AllR, an HTH-type transcriptional repressor from Enterobacterales, poses a mixed chemical problem. Its site offers a strand edge whose backbone can form hydrogen bonds, with aromatic, aliphatic and charged side chains close by. A binder has to cover the oily surface without leaving the polar groups buried and unpaired.

Target sequence: MANILQSAGMTFSLLNYFTLQKSQWGVRELARETGRSPSVVQRALNLLEQEGFIIQDRISRTYQLGFRCIELGQLASATLPFSAIAEQCLQPVVEASGETVFIYRRRDDFSVCSFILESQDHIRFTATVGDRIYLHQAPFTQITLAFMPAEEQQAYFERHNLCSDDTLHNALKTWAEQRFSSSSEAWQMHTQGISVPLFNSQGQISGSLCIAASSQRGDLIEYKELLQSAAEKLKSIM

Starting minibinder, 77 residues: MTVKEFYDALIELAKENGLDLKNGVVIELGPPMKRTGKRAIPPAQKVIVSEPGSKEKLVFYVYQNKETKEEEIELEQ

All structures and outcomes here are predictions from a model, and none has been checked by experiment. Swaps are always in the binder, and residues numbered above 100 belong to the target.

At the start, the binder's first strand pairs with the target's edge through I27, while V3, F6 and Y7 on its first helix rest against target H190. This design is the first running best, and swaps are carried forward only when a candidate replaces it.

## Candidate 1: Q64N

Q64, in the third strand, has no lasting contact with the target. Shortened to asparagine, it gives a candidate that ranks far worse and cannot be placed reliably. The contacts do not explain so large a drop.

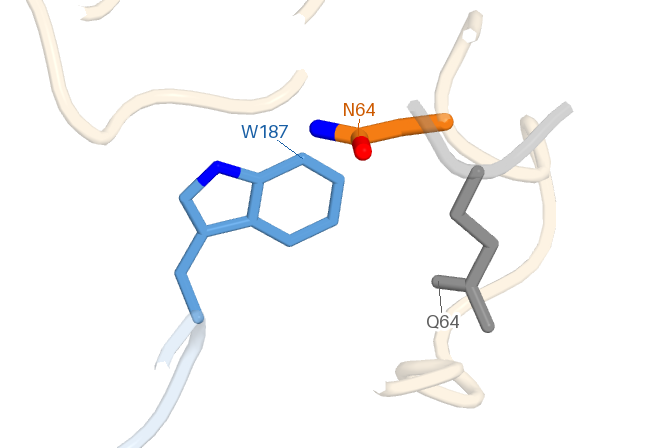
Q64N overlaid on the earlier pose near target W187, with the old side chain gray, the new one orange and target residues blue. The close-ups each come from a single predicted structure, whose polar contacts are dashed; the text counts only contacts that most of the models share.

## Candidate 2: Q45E

Q45, in the second strand, leans on target M189. With glutamate here, the design ranks about the same. E45 adds contact with Q188 and a hydrogen bond to the M189 backbone, but the pose shifts and Y7 changes partners, so gains and losses may cancel.

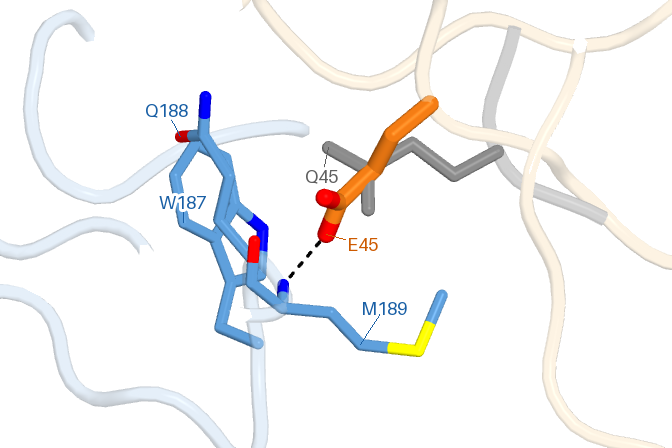
Q45E beside target W187, Q188 and M189.

## Candidate 3: I27T+E71L

I27 lies against target I123 and F125 and pairs with the backbone of R124 and T126, while E71, in the fourth strand, hydrogen-bonds to H190. The double swap is a poorer predicted binder, with no dependable pose. Losing nonpolar bulk at 27 is a plausible cause, though either swap could contribute.

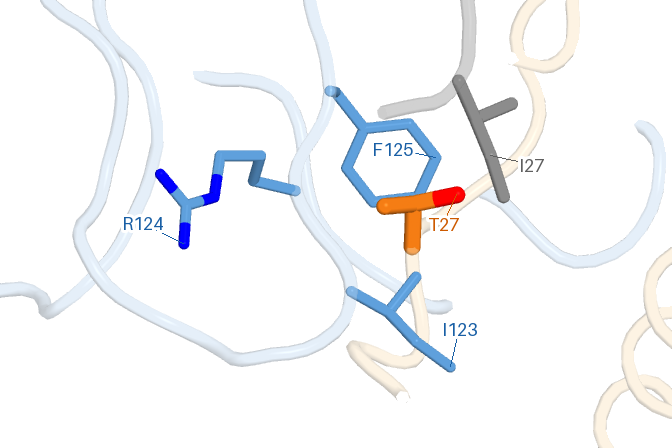
I27T overlaid on the earlier pose, with target I123, R124 and F125.

## Candidate 4: I27E

This time only the isoleucine against target I123 and F125 changes. The candidate ranks worse, and its placement is again uncertain. Glutamate probably pays too much to shed its water against such oily neighbours.

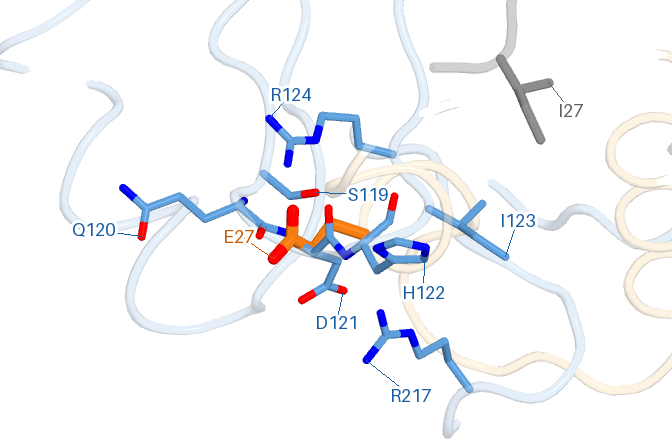
I27E overlaid on the earlier pose, near target H122, I123 and R124.

## Candidate 5: E28L+E71L

E28, in the first strand, touches target T126 and A127, hydrogen-bonds to T128 and sits near the like charge of D131; E71 bonds to H190. Turning both into leucine leaves the ranking essentially unchanged. In a shifted pose, L28 meets R124 and T126, and L71 meets M189. Nonpolar contact and reduced repulsion may offset the lost hydrogen bonds.

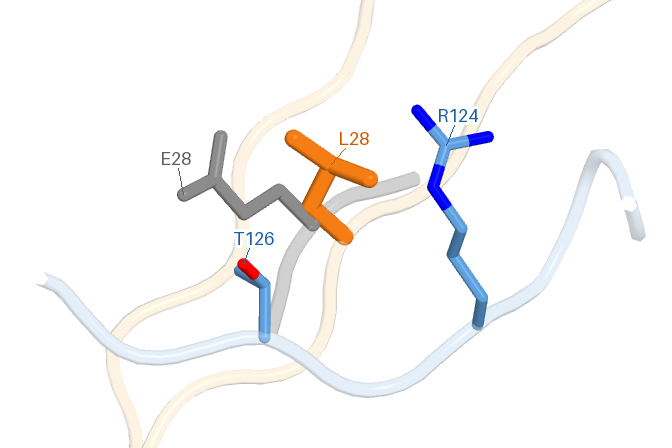
E28L with target R124 and T126, the old binder overlaid on the new pose.

## Candidate 6: P31M

P31, in the loop after the first strand, only grazes target Q21 and I133. With methionine, the design ranks better and becomes the running best. M31 reaches F125 and F140, and its flexible, sulfur-bearing side chain likely suits these aromatic rings.

The pose shifts too, and the strand pairing slides by two residues. I27 now pairs with H122 and R124, and L29 takes over R124 and T126. On the helix, Y7 trades F125 and T191 for I123 and S214.

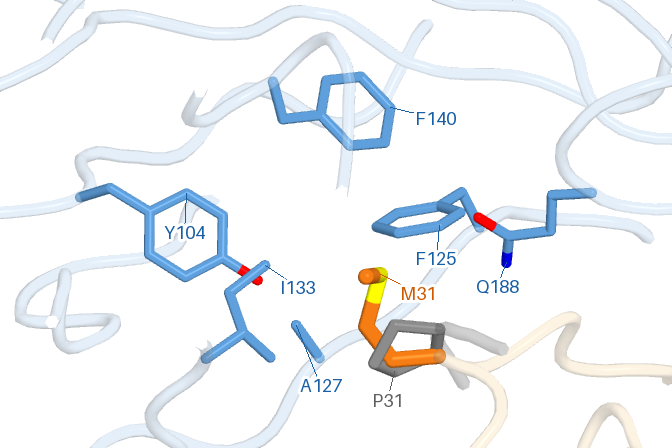
P31M among target Y104, F125, I133 and F140, the old binder overlaid on the new pose.

## Candidate 7: E28F+L29Q

E28 now lies against target R124 and T126, forming a salt bridge with R124 despite the nearby E118. L29 touches S214 alongside its backbone pairing. Swapping both makes a far poorer predicted binder. The pose moves, F28 meets A127, and Q29 meets F140 while pairing only with T126. The lost salt bridge and frayed strand pairing could both matter.

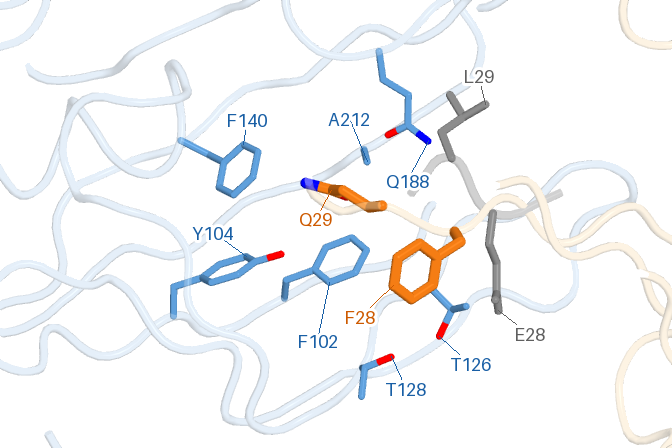
E28F+L29Q near target F102, T126 and F140, the old binder overlaid on the new pose.

## Candidate 8: L29M

Here L29, on the paired strand beside target S214, changes alone. Methionine ranks worse. It keeps the backbone bonds and touches F125, but M31 loses its own contact with that ring, suggesting that the two methionines compete for space.

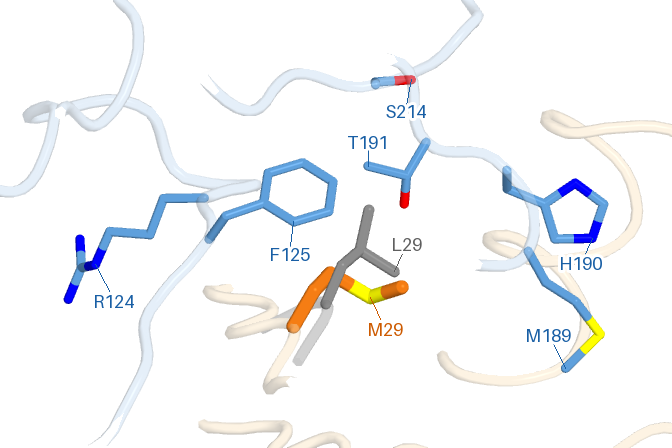
L29M with target R124, F125, T191 and S214.

## Candidate 9: F6M+K38N

F6 rests on target H190, and K38 sits in a loop with no regular partner. The pair of swaps ranks level with the running best. M6 still covers H190 and N38 stays unengaged, so this helix contact may not need an aromatic ring.

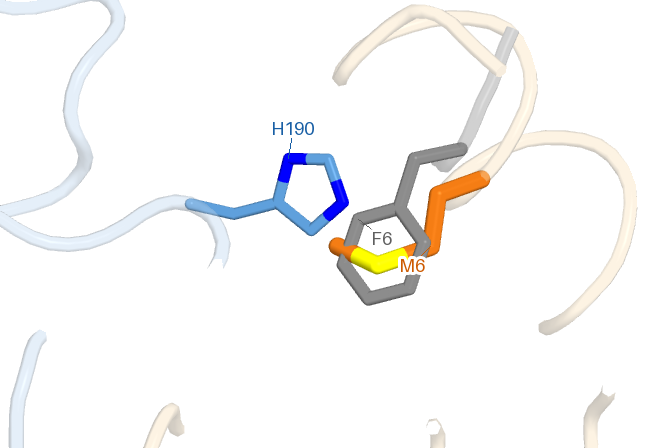
F6M beside target H190.

## Candidate 10: Y7T

From the helix, Y7 touches target I123 and hydrogen-bonds to S214. Threonine makes a poorer predicted binder. It retains I123 but appears too short to bring its hydroxyl to S214, and binder V26 and P52 also let go of H122.

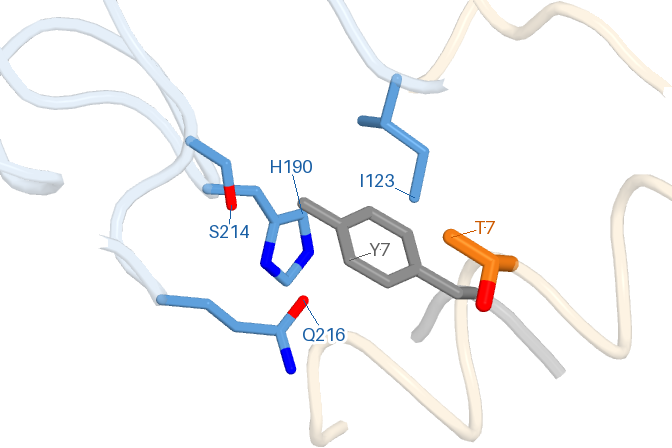
Y7T with target I123, H190, S214 and Q216.

## Candidate 11: L29A

This swap trims the leucine next to target S214 to a methyl group. The result ranks worse. A29 merely brushes F125 and T126, and its backbone pairing disappears, so a larger side chain probably helps seat the strand.

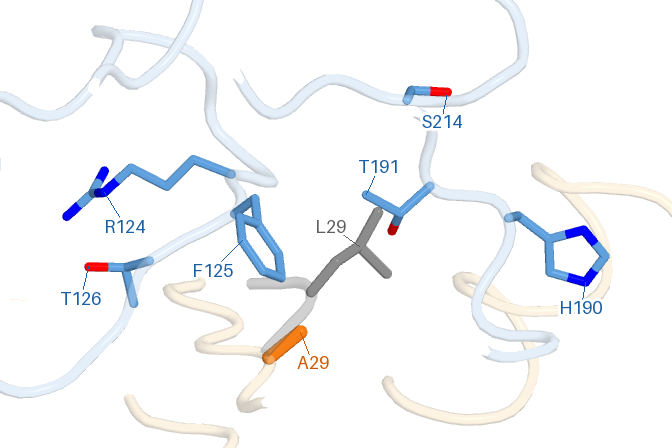
L29A near target R124, F125, T126 and S214.

## Candidate 12: L29V

The same leucine, paired with target R124 and T126, becomes a shorter, beta-branched residue. Valine also ranks worse. It preserves the pairing and touches F125, but neither it nor Y7 engages S214. Leucine's reach and shape seem to matter beyond its oiliness.

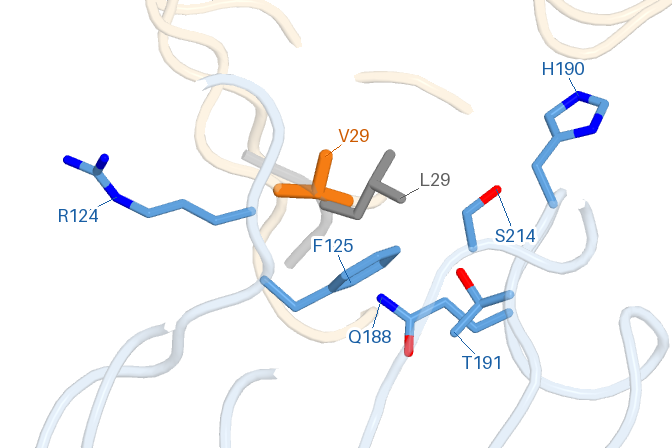
L29V near target R124, F125, T191 and S214.

## Candidate 13: L13K+G30V

L13, on the helix, has no stable target contact, while the backbone of G30, in the first strand, hydrogen-bonds to target Q188. Together the swaps give a better predicted binder, and both join the running best.

K13 remains unengaged, and V30 only skims T126, A127 and Q188. Their neighbours gain more: L29 meets F125, and M31 adds F102 and a backbone pairing with T126. Valine may steady the strand better than flexible glycine, though its effect is not separated from that of L13K.

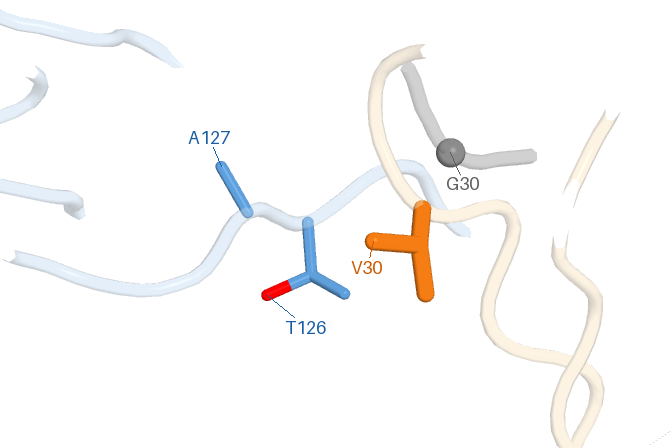
G30V beside target T126 and A127.

## Candidate 14: P43H

P43 is a loop residue without a consistent target partner. Histidine ranks about the same, probably because it finds none either. Binder K34 loses its contact with target Q21 at no evident cost.

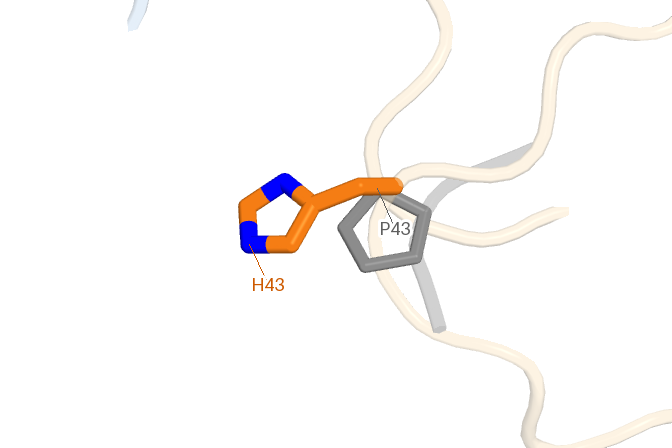
P43H, with no target residue near enough to draw.

## Candidate 15: M31I+Q45S

M31 sits against target F102 and F140 and pairs with T126, while Q45 hydrogen-bonds to Q188. This combination ranks worse. I31 keeps the same partners and S45 bonds to the M189 backbone instead, but V3 and E71 lose packing against H190. A stiffer fit at 31 or a shorter reach at 45 could be responsible.

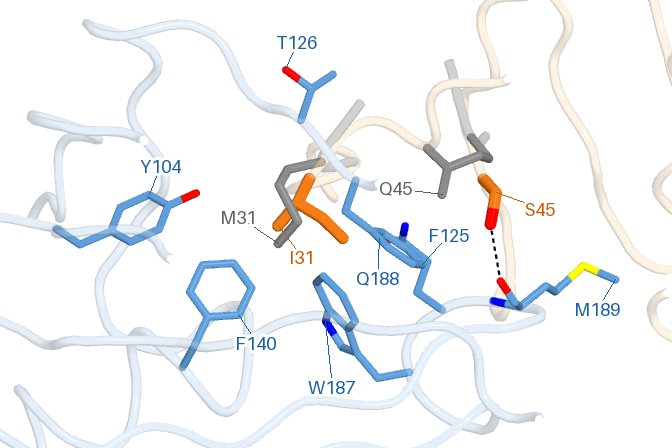
M31I+Q45S with target T126, F140, Q188 and M189.

## Candidate 16: I27F+M33S

I27 touches target I123 and pairs with H122 and R124; M33, in the loop, has no settled contact. The candidate ranks better, and both swaps enter the running best.

F27 keeps the same partners, and S33 meets D131. Elsewhere, Y7 regains its bond to S214, M31 adds Y104, and K34 reaches F110. The ring may cover I123 more fully, or the small serine may let the loop settle closer, but neither swap can be credited alone.

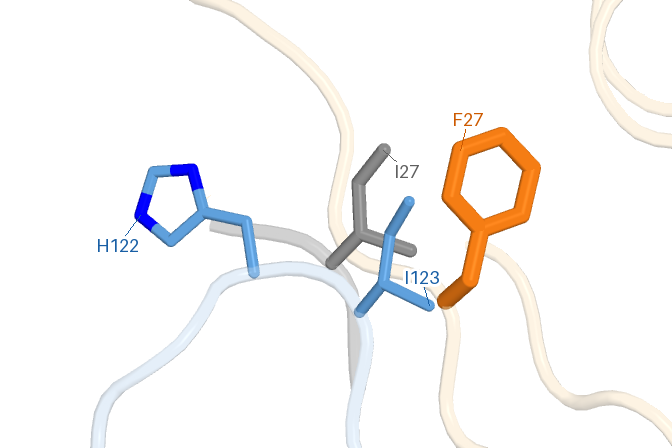
I27F against target H122 and I123.

## Candidate 17: Q64I

In the running best, Q64 lightly brushes target M189. Isoleucine makes no appreciable difference to the ranking and is not kept. I64 does settle against M189, but this peripheral contact seems to add little.

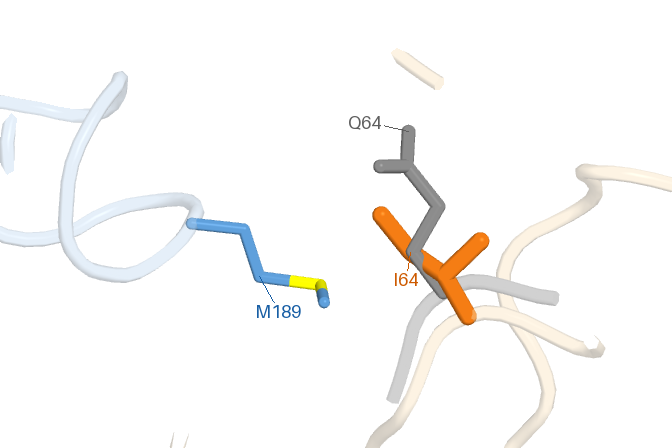
Q64I beside target M189.

## What the predictions favor

The overall best is candidate 16, carrying L13K+I27F+G30V+P31M+M33S. It ranks far better than the start, and its interface is predicted with confidence.

Final sequence: MTVKEFYDALIEKAKENGLDLKNGVVFELVMPSKRTGKRAIPPAQKVIVSEPGSKEKLVFYVYQNKETKEEEIELEQ

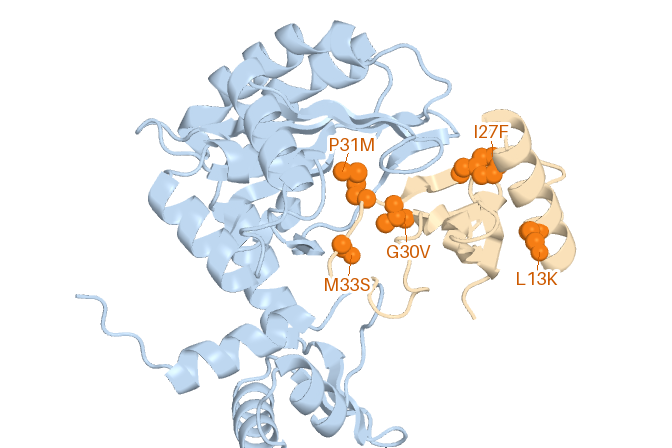
The final complex, with the target pale blue, the binder pale orange and side chains that differ from the start as orange spheres.

The predictions favor a binder that pairs its backbone with target H122, R124 and T126 through positions 27, 29 and 31, each carrying a nonpolar side chain. That means a bulky residue at 27 against I123, leucine at 29 against F125, and methionine at 31 among F102, Y104, F125 and F140. Valine at 30 and serine at 33 suit this arrangement, although each arrives with another swap.

Around that core, the favored design has tyrosine at 7 reaching S214, glutamate at 28 bridging to R124 and glutamine at 45 bonding to Q188. Phenylalanine or methionine at 6 covers H190, while P32 and K34 extend the interface to W187 and F110. The predictions argue against polar or charged residues at 27, replacing leucine at 29, and shortening Y7 to threonine or Q64 to asparagine.